Student: The target is a putative restriction endonuclease domain-containing protein from Cyanobacteriota: MVQAPTQTLTLEEFLKLPETKPASEYIDGEIIQKPMPQGKHSKLQGKLVTTINNIVEEQKIALAFPELRCTFGGRSIVPDVVVFAWERIPLDESGDIANVFAAAPDWTIEILSPDQSQTKVTGKILHCLKYGTKLGWLVDPDEKSVLVYPPGQQPELLEQPEDVLPVPDLVKDFRLTVGDLFGWLRII

The starting nanobody, numbered sequentially like the target, is: QVQLQESGGGLVQAGGSLTLSCAVSGLISRIYGSGWFRQAPGKEREFVAAISWSGGSTYYTDSVKGRFTISRDNAKNTVFLQMNSLKPEDTAVYYCAALNFALVDPETFKLFAKYWGQGTQVTVSS

Modelled complex:
Amino acid sequence: MVQAPTQTLTLEEFLKLPETKPASEYIDGEIIQKPMPQGKHSKLQGKLVTTINNIVEEQKIALAFPELRCTFGGRSIVPDVVVFAWERIPLDESGDIANVFAAAPDWTIEILSPDQSQTKVTGKILHCLKYGTKLGWLVDPDEKSVLVYPPGQQPELLEQPEDVLPVPDLVKDFRLTVGDLFGWLRII
Amino acid sequence: QVQLQESGGGLVQAGGSLTLSCAVSGLISRIYGSGWFRQAPGKEREFVAAISWSGGSTYYTDSVKGRFTISRDNAKNTVFLQMNSLKPEDTAVYYCAALNFALVDPETFKLFAKYWGQGTQVTVSS
Repeated sequence: MVQAPTQTLTLEEFLKLPETKPASEYIDGEIIQKPMPQGKHSKLQGKLVTTINNIVEEQKIALAFPELRCTFGGRSIVPDVVVFAWERIPLDESGDIANVFAAAPDWTIEILSPDQSQTKVTGKILHCLKYGTKLGWLVDPDEKSVLVYPPGQQPELLEQPEDVLPVPDLVKDFRLTVGDLFGWLRII
Repeated sequence: QVQLQESGGGLVQAGGSLTLSCAVSGLISRIYGSGWFRQAPGKEREFVAAISWSGGSTYYTDSVKGRFTISRDNAKNTVFLQMNSLKPEDTAVYYCAALNFALVDPETFKLFAKYWGQGTQVTVSS
């Protein structure tokens, strides 16, 4: 059954609306509000950003951003973690990081929440890949697995603790196993 | 500041060719993409073509694919639109535009283009 849109909003009209908490996304005429992050989601999101940036930032290789709005390909999405190569980070007139990111990230990471549609989250990763993203991760804290989406290839499910998670070439020195990733949830 | 200056417009017979140029000057280190829009009388400005300054990727609206070619001369910071097989419906004022962020698709170019030229008239007679 196809649900008729309640209003024909354009991407431009969506971008003029006030931001919501949690953030809303624009996908094919539909506004979708993200679920409120919970403990596992928040811990993984924060640790991924800090761990990636500890490796890439000082050498000006790339930056990881949490909860960053990226607008491209007719959509406006807010992935849980995005990584941009240093040269692809937009600057404002003062030379600071710009507020508007109108491009697909080099690496997109989505962390499933209990109330989230896996199909819609997967669709966000596929949209990124269509517009130049080099790698996507779909992290499932409940199953302790990562579905890895390389461009132009079948996705790979990694669920053994010793499995090494693929990363984009630009961050080769970042090495993490599935066990390492989900071990961040254990604090005892 | 970034300034854009178009040239190369004019009157041409249907089936003919023109090359538009857009000279980009000023703070060009902030430019990541550029391209062309056009506006026919009484119509909205529409996207024509764009080129990424980082990867060289090109984009075209459907009505000009195969007839128009966008290119860039990095040494002169000049963007060209080669227009072949011109039709009366190509008649419009053509505007050069530029972006201060990475170019990935025409819709974001349309929404976020920051710098604009003054336009050059192209008239295609039947």

Tutor: Every structure and binding outcome here is computed, and none is measured.

Student: Is the first trial, T108Y, predicted to be good or bad for binding?

Tutor: Bad. The binder's T108, in CDR3, rests against target A102. With tyrosine there, the nanobody has no reliable predicted placement on the target. The ring may be too large for the space, though there are no new contacts to confirm that. The starting design remains the incumbent.

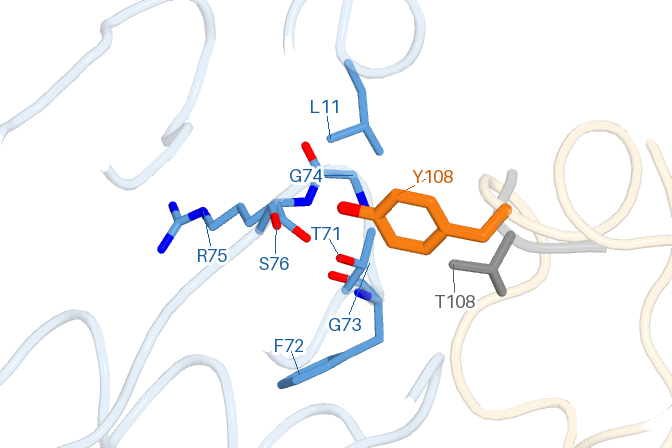
T108Y laid onto the earlier pose near target T71, F72 and G73, with the old side chain gray, the new one orange and target residues blue. Here and below, any dashes link polar atoms that lie close in one sampled model; a bond that most other predictions lack is treated as absent in the text.

Student: Is V104A+T108L+F112L a predicted improvement or a regression?

Tutor: A regression. In the incumbent's CDR3, V104 meets target A103, T108 meets target A102, and F112 lies against target L15, T71, V100 and A102. The variant cannot be placed with confidence. Losing an aromatic ring from that largely nonpolar patch could be costly, but no single mutation can take the blame.

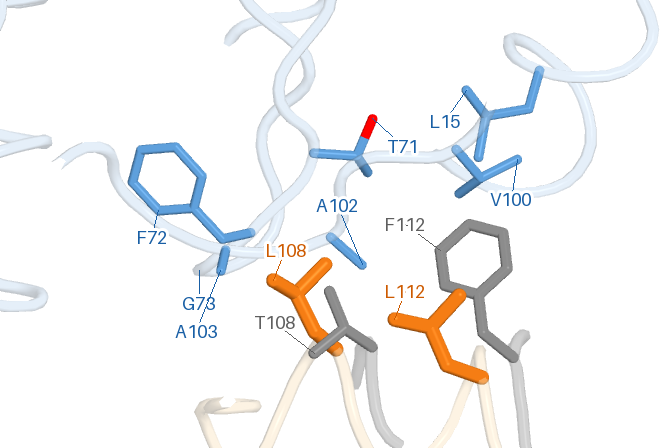
T108L and F112L laid onto the earlier pose, near target L15, T71, V100 and A102.

Student: With A102Y+E107Y+T108H, would you expect a stronger or weaker binder?

Tutor: Weaker. The binder's own A102, also in CDR3, only grazes target A102 and A103, while its E107 leans on target L11 and its T108 on target A102. All three become bulky rings, and no dependable pose emerges. Crowding is a plausible cause.

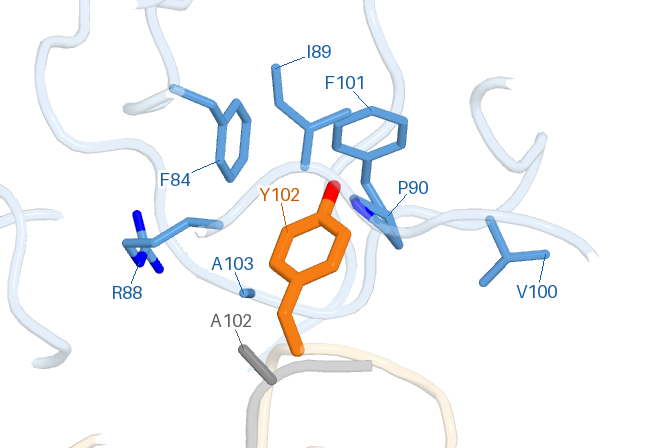
A102Y laid onto the earlier pose, near target R88, P90 and A103.

Student: Which better describes N100S+A102V+T108A in the predictions, a stronger binder than the incumbent or a weaker one?

Tutor: A weaker one. Beforehand, N100 in CDR3 brushes target P90 and L91, binder A102 brushes target A102 and A103, and T108 sits against target A102. The variant's placement is uncertain, so contacts cannot say which change hurts.

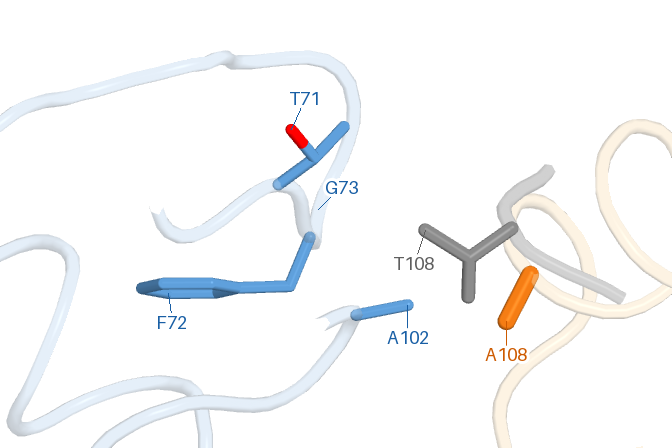
T108A laid onto the earlier pose, beside target T71, F72, G73 and A102.

Student: Is T108D alone expected to be good or bad for binding?

Tutor: Bad. The threonine that touches target A102 gives way to a residue of similar size, yet the pose again becomes unreliable. Bulk is therefore unlikely to be the only constraint here. Aspartate may suffer because partly burying a charge means stripping away its water.

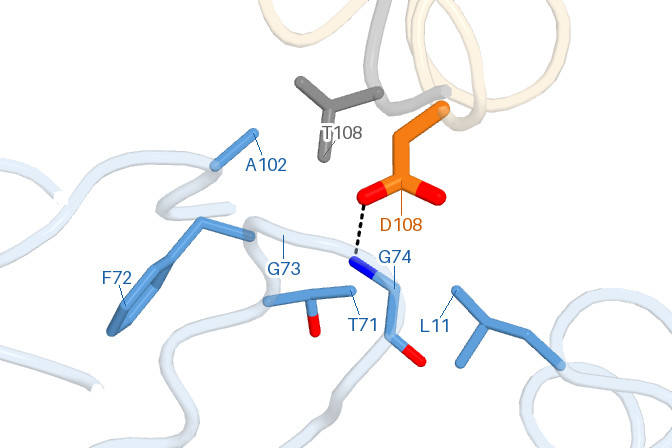
T108D with target T71, F72, G73 and A102.

Student: In predicted binding, is A102E an improvement or a regression?

Tutor: An improvement, and it becomes the incumbent. The alanine's faint contact with target A102 and A103 goes, and the glutamate finds no steady partner in this model. Elsewhere, binder I28 gains contact with target G95, and binder I31 with target E87. That suggests a shift in how the nanobody sits, but the local contacts do not explain the gain.

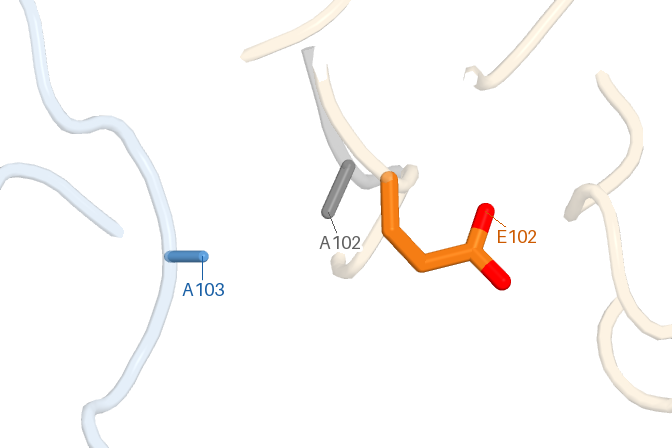
A102E beside target A103.

Student: If S29F is added, would you expect stronger or weaker binding?

Tutor: Neither; it is comparable to before. S29, in CDR1, skims target L91, and phenylalanine makes fuller contact with that leucine. However, binder I28 loses its contact with target G95, so the changes may cancel. S29F is not carried forward.

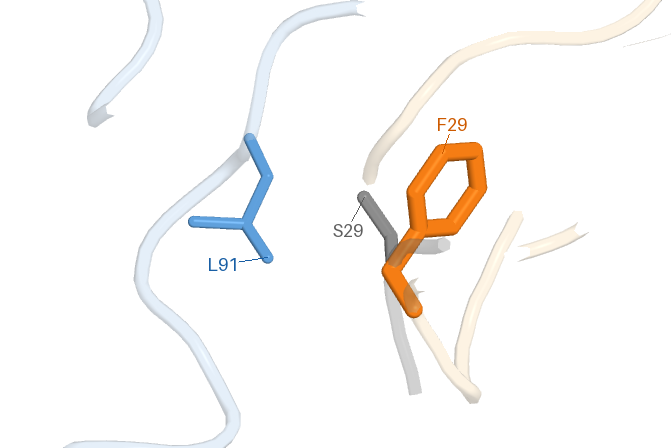
S29F beside target L91.

Student: Is the F101G variant better described as a stronger or a weaker predicted binder?

Tutor: A stronger one. The binder's F101, in CDR3, lies against target P90 and A102, whereas glycine makes no lasting contact. The gains appear in CDR1: S29 hydrogen-bonds to the backbone of target L91, and R30 both rests on target W86 and hydrogen-bonds to its backbone. Removing the ring, or making CDR3 more flexible, may let CDR1 settle better. The incumbent is now F101G+A102E.

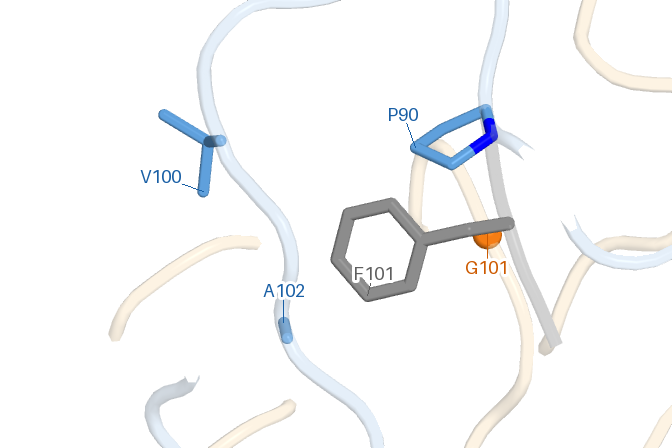
F101G with target P90, V100 and A102.

Student: Good or bad for modelled binding: R30Y?

Tutor: Bad. Tyrosine at this CDR1 position still lies against target W86 and E87, but arginine's hydrogen bond to the W86 backbone disappears. Arginine is long, flexible and well suited to donating hydrogen bonds to backbone carbonyls, so the site seems to need more than surface coverage. R30 stays.

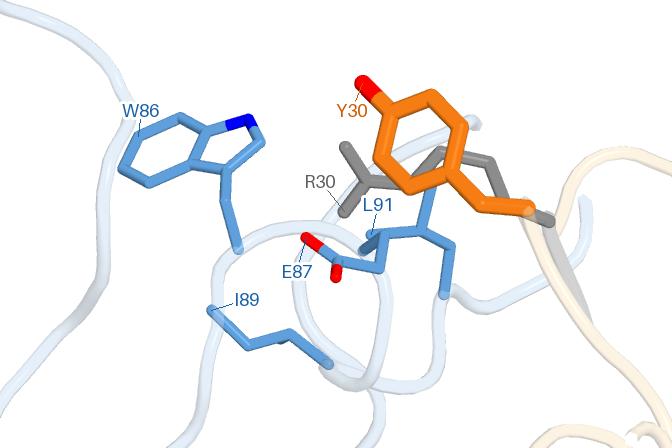
R30Y with target W86, E87, I89 and L91.

Student: Does G55D+V104A+T108S come out as a computed improvement or a regression?

Tutor: An improvement. Position 55, in CDR2, has no steady target contact before or after. In the incumbent, V104 presses on target F72, A103 and Y131, while alanine only grazes target F72, A102 and Y131. T108S trades contact with target A102 for a light touch on target T71, F72 and G73.

Meanwhile, binder R30 gains hydrogen bonds to the backbones of target E87 and I89, and now rests on L91 instead of W86. Binder S29 loses its bond to target L91, and binder I31 its contact with target R88. Smaller CDR3 side chains may let the nanobody reseat, but the credit cannot be divided. All three mutations join the incumbent.

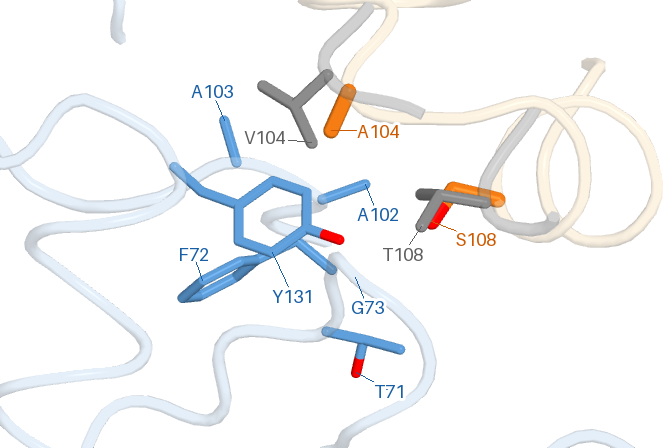
V104A and T108S with target T71, F72, G73, A103 and Y131.

Student: Would Y32N give a stronger or weaker predicted binder?

Tutor: Weaker. Y32, in CDR1, hydrogen-bonds to the backbone of target E87, and asparagine holds no steady contact. Asparagine can donate hydrogen bonds too, but it is probably too short to reach.

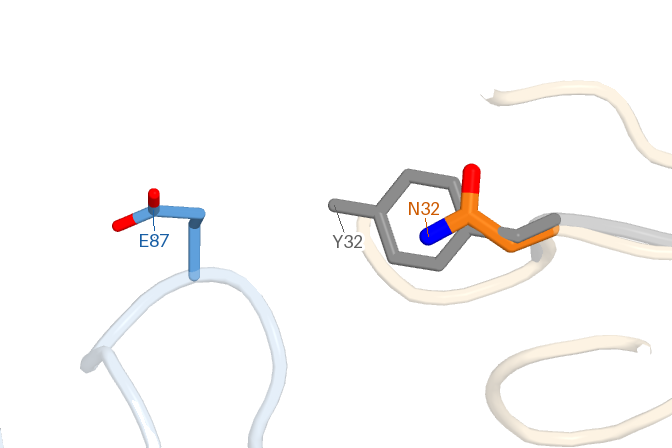
Y32N beside target E87.

Student: And which describes Y32V in the predictions, a stronger binder or a weaker one?

Tutor: A weaker one. Valine also loses the bond to target E87 and makes no regular contact. Binder I31 picks up contacts with target E87 and R88, but R30 loses its own bond to the E87 backbone. Both replacements suggest that tyrosine's reach and hydroxyl matter, and Y32 is kept.

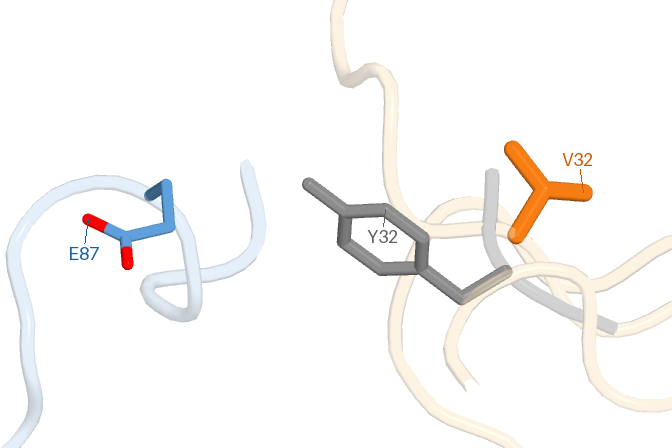
Y32V beside target E87.

Student: Is the reversion E102A predicted to be good or bad for binding?

Tutor: Bad, by a large margin. In the current incumbent, E102 lies against target R88 and A103 and forms a salt bridge with R88, a pairing not seen when the glutamate first enters. Alanine merely brushes target R88, A102 and A103. The binder also loses R30's bond to target E87 and E107's contact with target L11. This single mutation isolates the glutamate's value, which probably comes from the charge pairing.

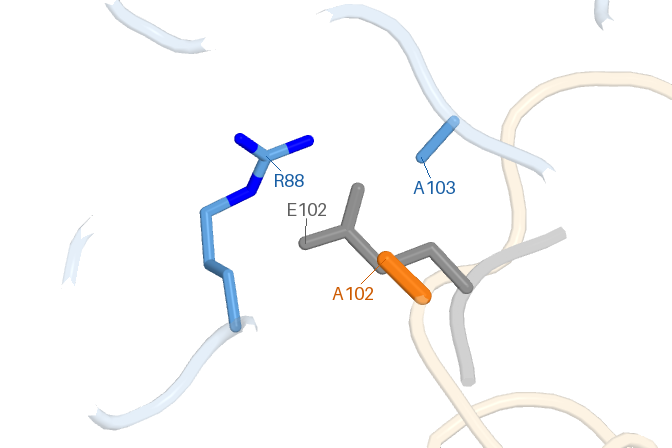
E102A with target R88 and A103.

Student: For modelled binding, is L111R an improvement or a regression over the incumbent?

Tutor: A large regression. L111, in CDR3, nestles against L11 and E12 on a target helix, and the arginine variant has no trustworthy pose. One might imagine arginine pairing with E12, but a long, charged side chain seems a poor substitute for leucine's compact nonpolar surface.

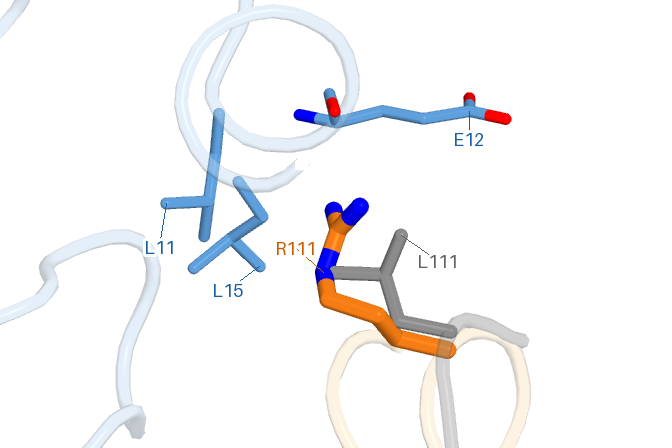
L111R with target L11, E12 and L15.

Student: With L111F instead, would you expect a stronger or weaker binder?

Tutor: Much weaker. Phenylalanine touches target L11 and E12, as leucine does. Binder S108 gains a hydrogen bond to the backbone of target T71, while binder E107 loses contact with target L11. These changes do not explain so large a drop. Taken with L111R, it suggests that leucine's shape matters as well as its nonpolar character, and L111 stays.

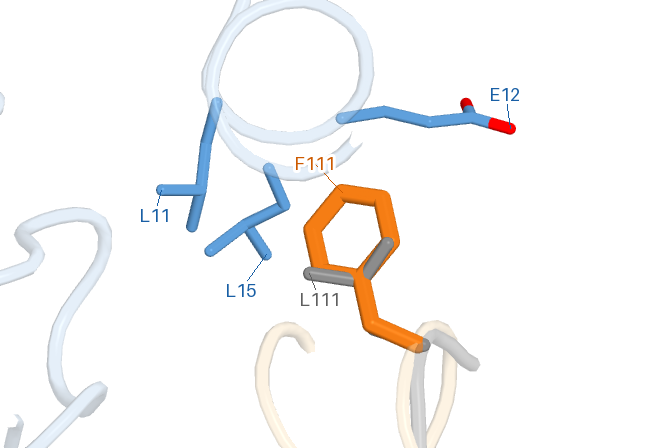
L111F with target L11, E12 and L15.

Student: Which better fits A104G, a stronger predicted binder or a weaker one?

Tutor: A weaker one. Alanine lightly touches target F72, A102 and Y131, while glycine forms a backbone-to-backbone hydrogen bond with target A102. Binder S29 also gains contact with target L91, and I31 with target E87 and R88. But R30 loses its bonds to target E87 and I89 and its contact with L91. The new contacts apparently do not repay what R30 gives up, so A104 remains.

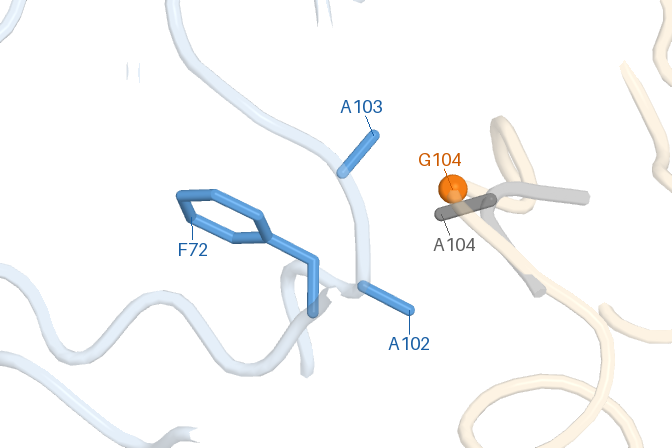
A104G with target F72, A102 and A103.

Student: Good or bad for predicted binding: D105H+S108K+L111Q?

Tutor: Very bad. In the incumbent's CDR3, D105 hydrogen-bonds to the backbone of target G73, S108 skims target T71, F72 and G73, and L111 meets target L11 and E12. The variant finds no convincing placement. That fits the earlier trouble with large residues at 108 and with replacing L111, but the effect of D105H is not isolated.

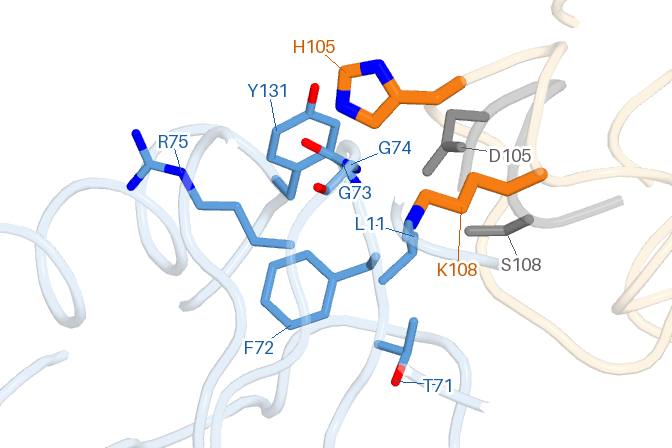
D105H and S108K laid onto the earlier pose, near target T71, F72, G73 and Y131.

Student: Which design is best overall?

Tutor: The incumbent, G55D+F101G+A102E+V104A+T108S. It is predicted to bind far better than the starting design, with moderate confidence in the modelled interface.

Its sequence is: QVQLQESGGGLVQAGGSLTLSCAVSGLISRIYGSGWFRQAPGKEREFVAAISWSDGSTYYTDSVKGRFTISRDNAKNTVFLQMNSLKPEDTAVYYCAALNGELADPESFKLFAKYWGQGTQVTVSS

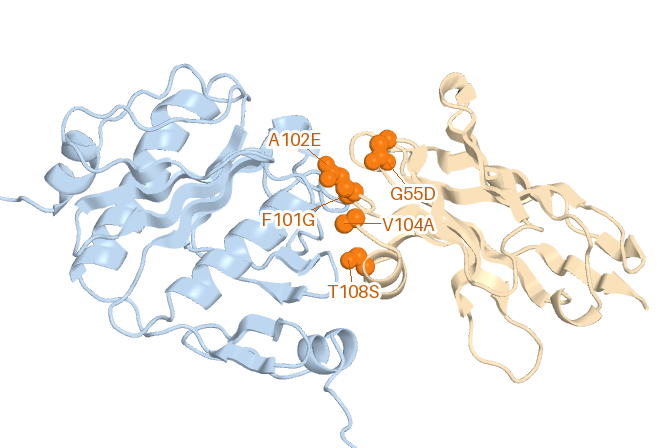
The whole final complex, with the target pale blue, the binder pale orange and the side chains that differ from the start as orange spheres.

Student: What does this target want from a binder?

Tutor: The predictions favor hydrogen bonds to the target's backbone between W86 and L91. Binder R30 bonds to target W86, E87 and I89, binder Y32 to target E87, and binder N100 to target L91, with long donors apparently needed at 30 and 32. They also favor glutamate at binder position 102, opposite target R88.

For nonpolar contact, they favor leucine at 111 against target L11 and E12. The best design also keeps F112 against target L15, T71, V100 and A102, E107 against target L11, and D105 bonded to target G73, although none of those binder residues is changed alone.

Small side chains are favored elsewhere in CDR3: glycine at 101, alanine rather than glycine at 104, and serine at 108, whose benefit is seen only in combination. The predictions argue against bulk or charge at 108, arginine or phenylalanine at 111, short side chains at 32, and giving up either R30's hydrogen bonds or E102's salt bridge.